Substitutions in a minibinder against a DnaD domain protein

The target is a DnaD domain protein from an Erysipelotrichia bacterium: MKIYQRRYFDRRSWILENISSLNLNSNEVLILLLIDYFNQYNEALNINTLSKGSNMEKTVVDDTISSLISKGYLVLLTDNEQVIFNIDNIFEAKNEMIENNDIFEIFEAEFGRVLSQKEASTISEWLRIYDYNTIIKALREALIYNKKSINYIDKILAKGFENE

The starting binder is: PSKKEMEKILKELVKMVKKKFPNISEEMAKNLTAYFILRVQSVDPDLSDIKEVKEVLKEFDKKLD

Here is the predicted structure of the unmutated complex.
Amino acid sequence: MKIYQRRYFDRRSWILENISSLNLNSNEVLILLLIDYFNQYNEALNINTLSKGSNMEKTVVDDTISSLISKGYLVLLTDNEQVIFNIDNIFEAKNEMIENNDIFEIFEAEFGRVLSQKEASTISEWLRIYDYNTIIKALREALIYNKKSINYIDKILAKGFENE
Amino acid sequence: PSKKEMEKILKELVKMVKKKFPNISEEMAKNLTAYFILRVQSVDPDLSDIKEVKEVLKEFDKKLD
């Protein structure tokens, strides 16, 4: 059992303490807190209940959900006809950086400099979206075109690889 | 829909998601598939309209690109 799954671990205080380091905006924080709260009390979780509980428009809730999925913090699962909301990845985010230190060293070596906090955060997000080897392949493709840019590599990952 | 029909719909959606986003991990593909089901269920709880599912997929595709 992980520490953040224990009864006395204050999951919502942890989220509030780590807003900046996780690159969360106010909408994302509110939705994460509501998801955790609704899960704790076995309340229905969907776009409608989150909209009502947050006093946010449904389109804003939808945008916030898709953003949290893209960051890898929100994992949705199907169980028969129900969609289950899981936010546990957010509590793993800092440990991922330590456990995957070699990818950051590879990027720093290829870029010839230390990565900024924003650049490191972007790579951490990629690790939650893409397989490790896919990220390395995208770096290699960018280097073929002499593009040492996180934004360029992000575009490769999003659009797919050409004939390489 | 029955449990078998739901499993068939889920497999079809995972295939469509992976075709559109070829680089995402299998775990992320399942995540996005569940998100599309969430969106469709807010409009069509029965998942009775396959056209509605495809429209949600198209809209989400535009957002990610």

All structures and binding effects described here come from computation, not from measurement.

1. We begin by changing the binder's Leu38 to Phe, and the variant comes out far behind the starting design in the prediction. Leu38, on the second helix, nestles among the target's Asn46, Ile47, Ile65, Val83 and Phe85. With Phe, the binder cannot be placed reliably, so we have no new contacts to read. Plausibly, this largely hydrophobic pocket cannot accommodate a broad, rigid ring. The starting design remains the current lead.

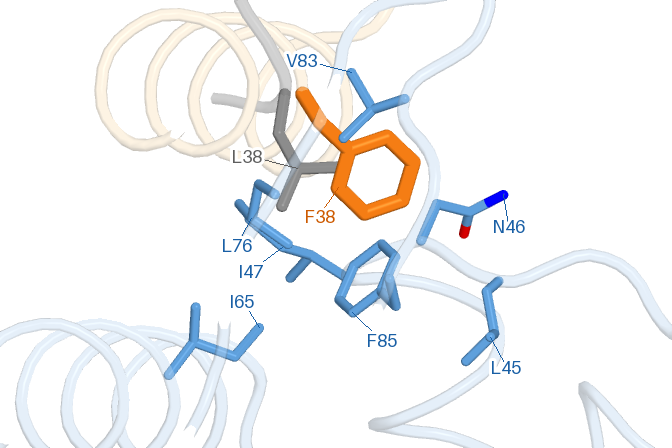
Leu38 to Phe, laid onto the earlier pose near target Ile47, Ile65, Val83 and Phe85, with the old side chain gray, the new one orange and target residues blue. Dashes in these pictures mark polar contacts in a single prediction; the text goes by what most predictions agree on, which may be fewer bonds.

2. Next we take Arg39 to Asn and Lys63 to Met, and the pair falls far behind in the prediction. Binder Arg39, on the second helix, forms a salt bridge with target Asp62, while Lys63, on the third, bridges to both Asp62 and Asp63. The variant has no dependable bound structure. Removing two positive charges from an acidic patch is a likely cause, though we cannot divide the blame.

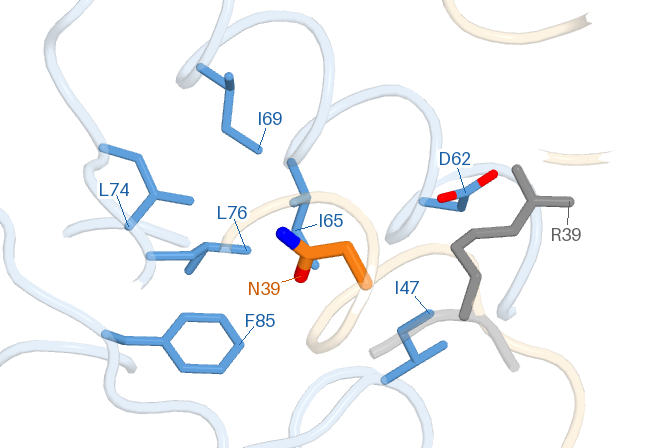
Arg39 to Asn, laid onto the earlier pose, with target Ile47, Asp62 and Ile65.

3. With Ala29 to Leu, the prediction puts the variant far ahead. Neither side chain at this second-helix position holds a steady contact with the target. Elsewhere, binder Tyr35 gains a hydrogen bond to the backbone of target Asp62, while Ile24 loosens against target Tyr130 and Arg39 loses its packing against Asp62 but keeps the salt bridge. These small shifts hardly explain so large a gain; better packing within the binder is one guess. This variant becomes the current lead.

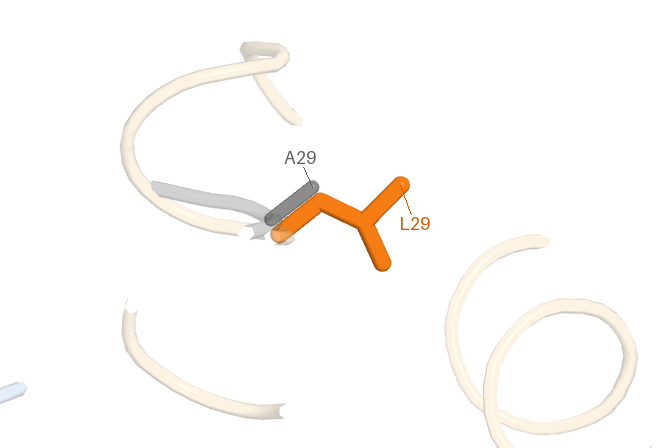
Ala29 to Leu, with no target residue near enough to be drawn.

4. Phe21 to Gly lands far behind the current lead in the prediction. This loop residue only grazes target Ala158, and Gly similarly grazes Leu157 and Ala158. Binder Met16 and Lys20 pick up contacts, but Asn31 loses its packing against target Ile69, Tyr35 its bond to the Asp62 backbone, and Lys63 its salt bridge with Asp62. Such scattered changes suggest that Phe21 helps hold the binder in shape, which flexible glycine would do poorly.

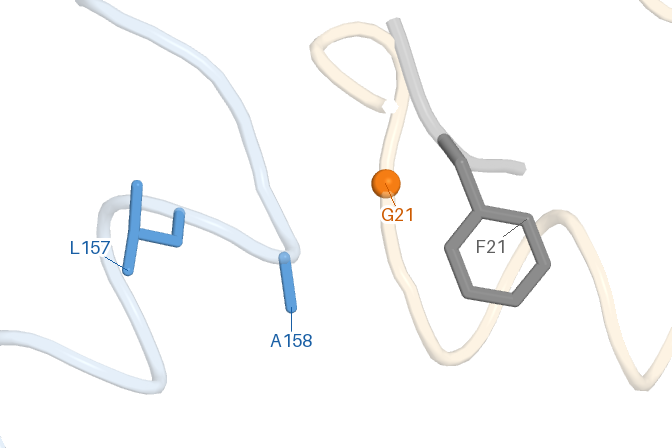
Phe21 to Gly, beside target Leu157 and Ala158.

5. Now we change Lys63 to Leu, which comes out far behind in the prediction. The lysine's salt bridges with target Asp62 and Asp63 disappear, and leucine finds no lasting contact in their place. Here the position is tested alone, so we can infer that its positive charge matters: a hydrocarbon side chain has little to offer two carboxylates.

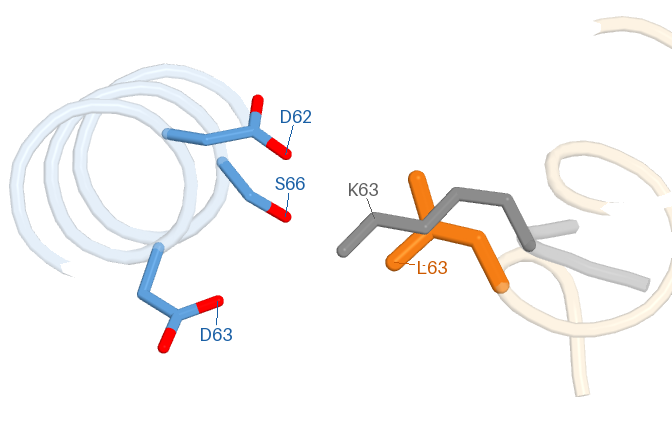
Lys63 to Leu, with target Asp62, Asp63 and Ser66.

6. Gln41 to Lys finishes about level with the current lead in the prediction. Both side chains, on the second helix, hydrogen bond to the backbone of target Glu81, and the new positive charge forms no salt bridge. Binder Ser25 and Ile37 gain packing against target Tyr130 and Thr78 respectively, to no clear benefit. Either hydrogen bond donor seems to serve, and the current lead keeps Gln41.

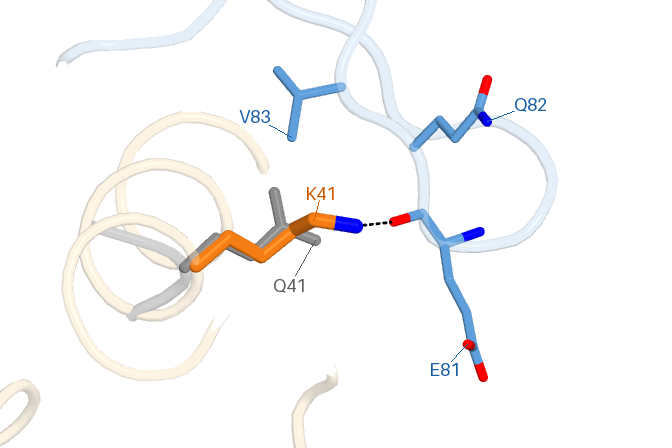
Gln41 to Lys, next to target Glu81, Gln82 and Val83.

7. On the first helix we change Lys8 to Glu, and the prediction is essentially unchanged. Neither residue has a steady contact with the target, which probably explains why even a charge reversal passes unnoticed. The substitution is not carried forward.

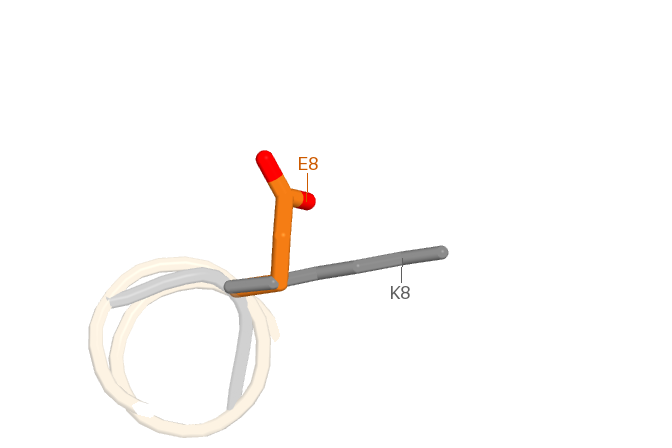
Lys8 to Glu, with no target residue close enough to appear.

8. Ile24 to Leu together with Lys63 to Ile ends up far behind in the prediction. In the current lead, the loop residue Ile24 just brushes target Ile129 and Tyr130, while Lys63 pairs with the two aspartates. How the variant would sit on the target is uncertain. Losing the lysine could be enough, given variant 5, so we learn little about Leu24 itself.

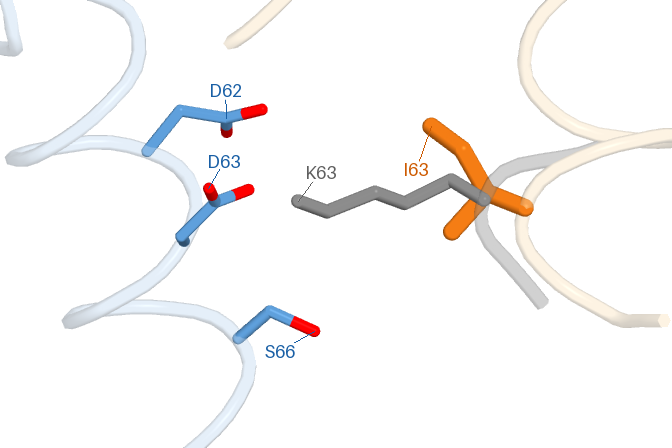
Lys63 to Ile, with target Asp62, Asp63 and Ser66.

9. We combine Arg39 to Ala with Ser42 to Val, and the prediction leaves this variant far behind. Ala39 gives up the salt bridge with target Asp62. Ser42, on the same helix, rests against target Ile47; Val42 does too, and also meets Asp62, whose charge it cannot balance. The binder shifts, gaining some packing but bringing its Glu7 near the like-charged target Glu81. Binder Met28 and Asn31 lose their hold on target Ile69, and Asn31 its bond to the Leu74 backbone. Either substitution could contribute.

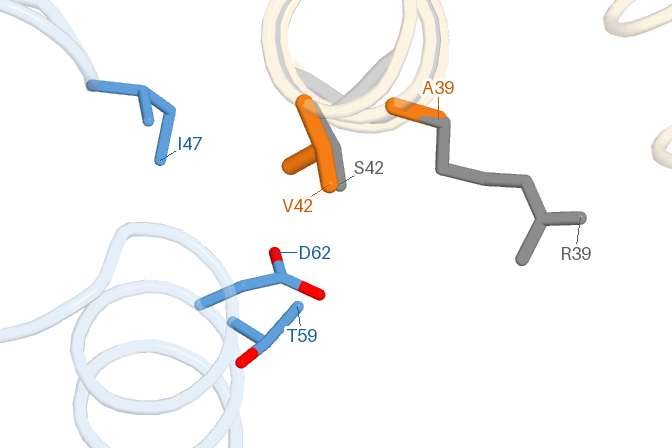
Ser42 to Val and Arg39 to Ala, with the old binder laid onto the new pose near target Ile47, Thr59 and Asp62.

10. Ala34 to Asp comes out far behind in the prediction. Binder Ala34, on the second helix, lies against Leu76 and Leu77 of a target strand. Asp keeps those contacts and even adds a hydrogen bond to target Thr78. The likely cost is pressing a carboxylate against two leucines, where it must shed water without finding an opposite charge. An extra hydrogen bond need not mean a better design.

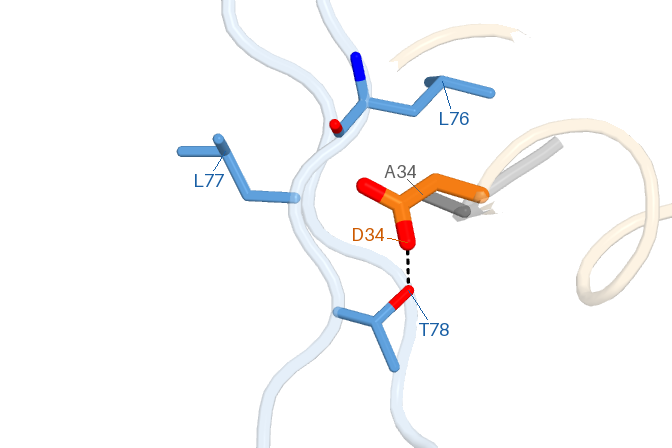
Ala34 to Asp, against target Leu76, Leu77 and Thr78.

11. For Leu38 to Lys with Lys63 to Ala, the prediction has the variant trailing far behind. Of the pocket that held Leu38, Lys38 touches only target Val83. Ala63 trades the salt bridges for a contact with target Thr59. The binder moves and finds new contacts around target Ser66, Ser70 and Gly72, while its Asn31 loses Ile69 and Leu74 and its Ala34 loses Leu77. Both changes look costly, one bringing charge to a hydrophobic pocket and the other removing it from an acidic patch.

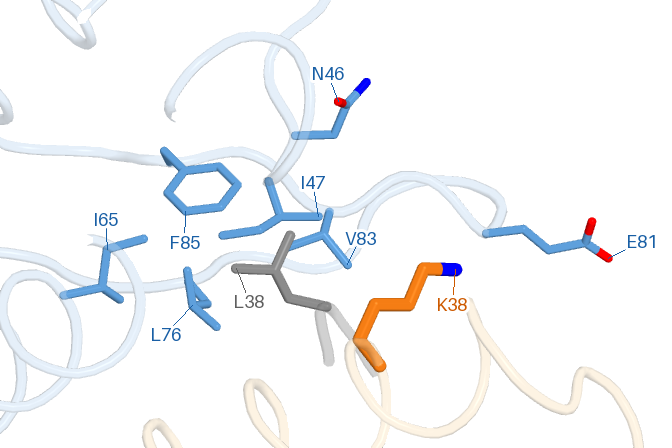
Leu38 to Lys, with target Asn46, Ile47, Ile65, Val83 and Phe85.

12. Phe21 to Tyr and Arg39 to Val together come out behind in the prediction. Tyr21 now leans on target Ile129, but Val39 only skims Ile47 and Asp62, and its salt bridge is gone. Binder Tyr35 also loses its bond to the Asp62 backbone, and Lys63 its bridge to Asp63. Weaker pairing with the acidic patch is a reasonable explanation, although Tyr21 may share responsibility.

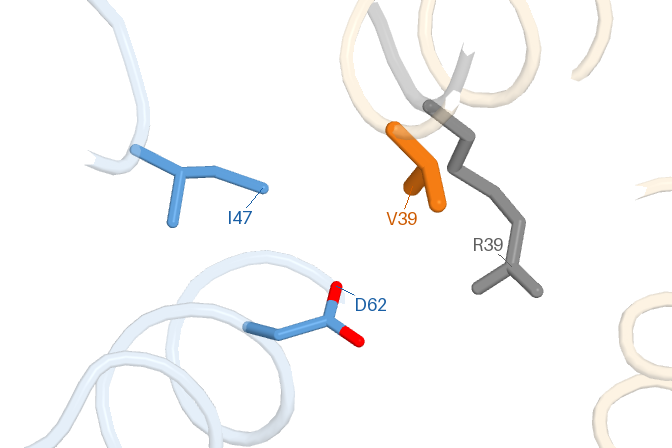
Arg39 to Val, beside target Ile47 and Asp62.

13. Here we pair Gln41 to Lys with Ser42 to Asp, and the variant comes out ahead in the prediction. Lys41 retains the hydrogen bond to the backbone of target Glu81, and binder Ile37 again gains contact with Thr78. Asp42 stays against target Ile47 and also reaches Lys58, forming a new salt bridge. Since Lys41 alone makes no clear difference, Asp42 probably supplies the gain, perhaps with its neighbor's help. Unlike Asp34, this carboxylate has a positive partner. Both substitutions enter the current lead.

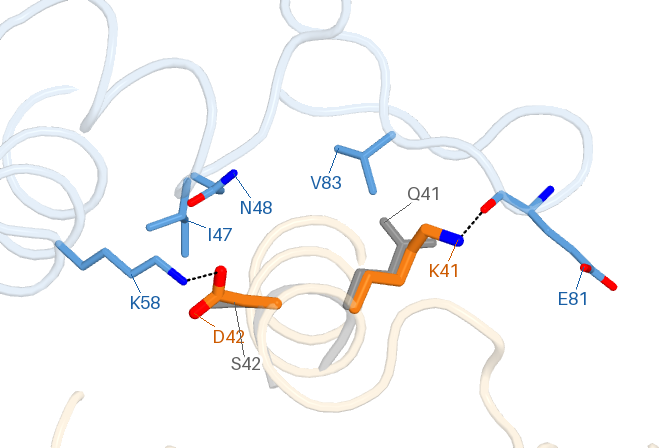
Ser42 to Asp and Gln41 to Lys, with target Ile47, Lys58 and Glu81.

14. Changing Lys63 to Val puts the variant behind the current lead in the prediction. Valine makes only a glancing contact with target Ser66, and both salt bridges vanish. Binder Tyr35 and Leu38 also lose packing against target Asp62 and Ile65 respectively. As with leucine at this position, the missing charge is the simplest explanation.

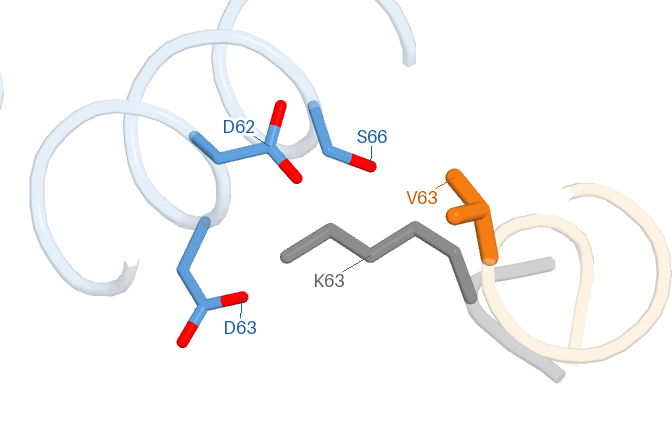
Lys63 to Val, with target Asp62, Asp63 and Ser66.

15. Asn31 to Met plus Leu38 to Asp drops far behind in the prediction. Binder Asn31, on the second helix, lies against target Ile69 and Val75 and hydrogen bonds to the backbone of Leu74 and Leu76. No trustworthy complex emerges for the variant. Methionine cannot reproduce the amide's bonds, and aspartate brings a charge to the hydrophobic pocket, so either could be responsible.

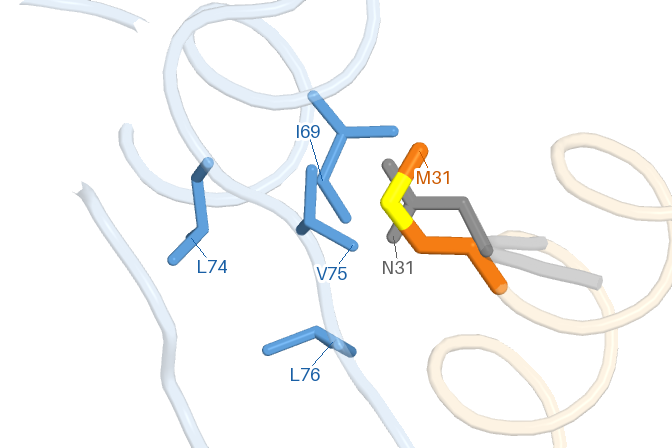
Asn31 to Met, laid onto the earlier pose, with target Ile69, Leu74, Val75 and Leu76.

16. We change Asn31 to Ala and Lys41 to Asn, and the result is far behind in the prediction. Again the binder's placement is uncertain. The alanine side chain cannot bond to the backbone of target Leu74 and Leu76, and Asn41 may be too short to reach that of Glu81. Both variants lacking Asn31 fare badly, which suggests that its amide matters, but neither tests it alone.

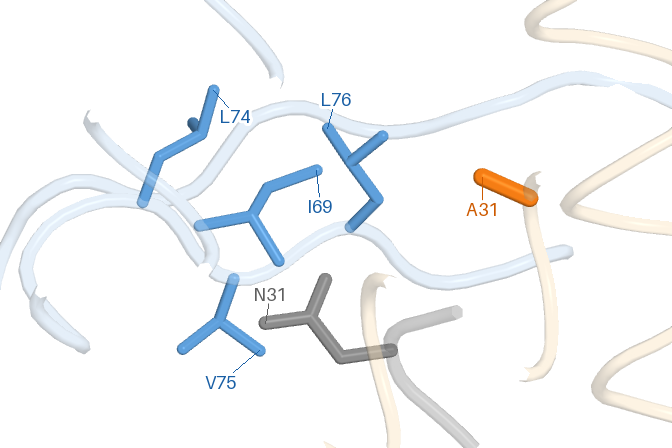
Asn31 to Ala, laid onto the earlier pose, with target Ile69, Leu74, Val75 and Leu76.

17. Pro22 to Arg comes out roughly even in the prediction. This loop proline rests on target Ala158 and Lys159. Arginine keeps the Lys159 contact, makes a backbone-to-backbone hydrogen bond with Ala158, and forms a salt bridge with Glu164. The contacts do not explain the lack of gain, though a bridge to the target's last residue, which may be mobile, could be worth little. The current lead keeps Pro22.

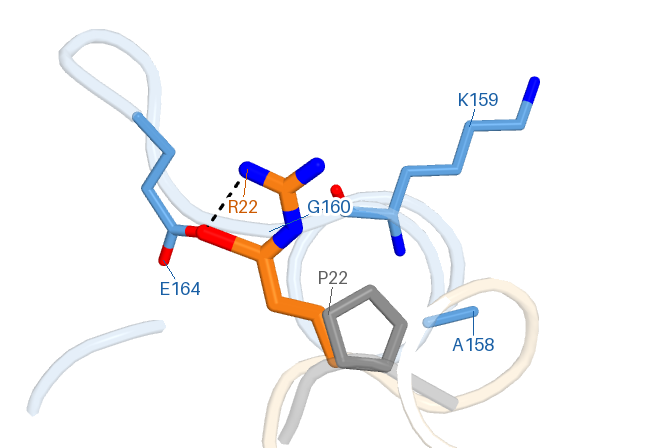
Pro22 to Arg, with target Ala158, Lys159 and Glu164.

The best design overall is variant 13, which carries Ala29 to Leu, Gln41 to Lys and Ser42 to Asp. It comes out far ahead of the start in the prediction, with a confidently modelled interface: PSKKEMEKILKELVKMVKKKFPNISEEMLKNLTAYFILRVKDVDPDLSDIKEVKEVLKEFDKKLD

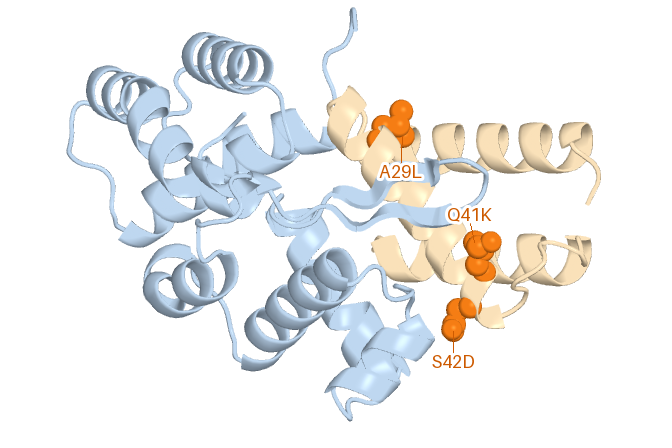
The final complex, with the target pale blue, the binder pale orange and the side chains that differ from the start as orange spheres.

So what does this target want? The predictions favor a second helix that offers a fitted hydrophobic surface: Leu38 in the pocket around target Ile47, Ile65, Val83 and Phe85, and a small, nonpolar Ala34 against Leu76 and Leu77. They appear to favor the amide of Asn31 for bonding to the target backbone, and accept Gln or Lys at 41. Binder Tyr35, Met28 and Ile37 add packing, and Asn23 and Ser25 bond to the backbone of target Leu157 and Ile129, though none of these is varied here.

Around that surface, the predictions favor matched charges: Lys63, and probably Arg39, facing target Asp62 and Asp63, and Asp42 facing Lys58. They also favor Leu29 and Phe21, which may act through the binder's own shape. They argue against an aromatic ring at 38, charge at 34 and probably at 38, glycine at 21, and nonpolar replacements for the basic residues that face the acidic patch.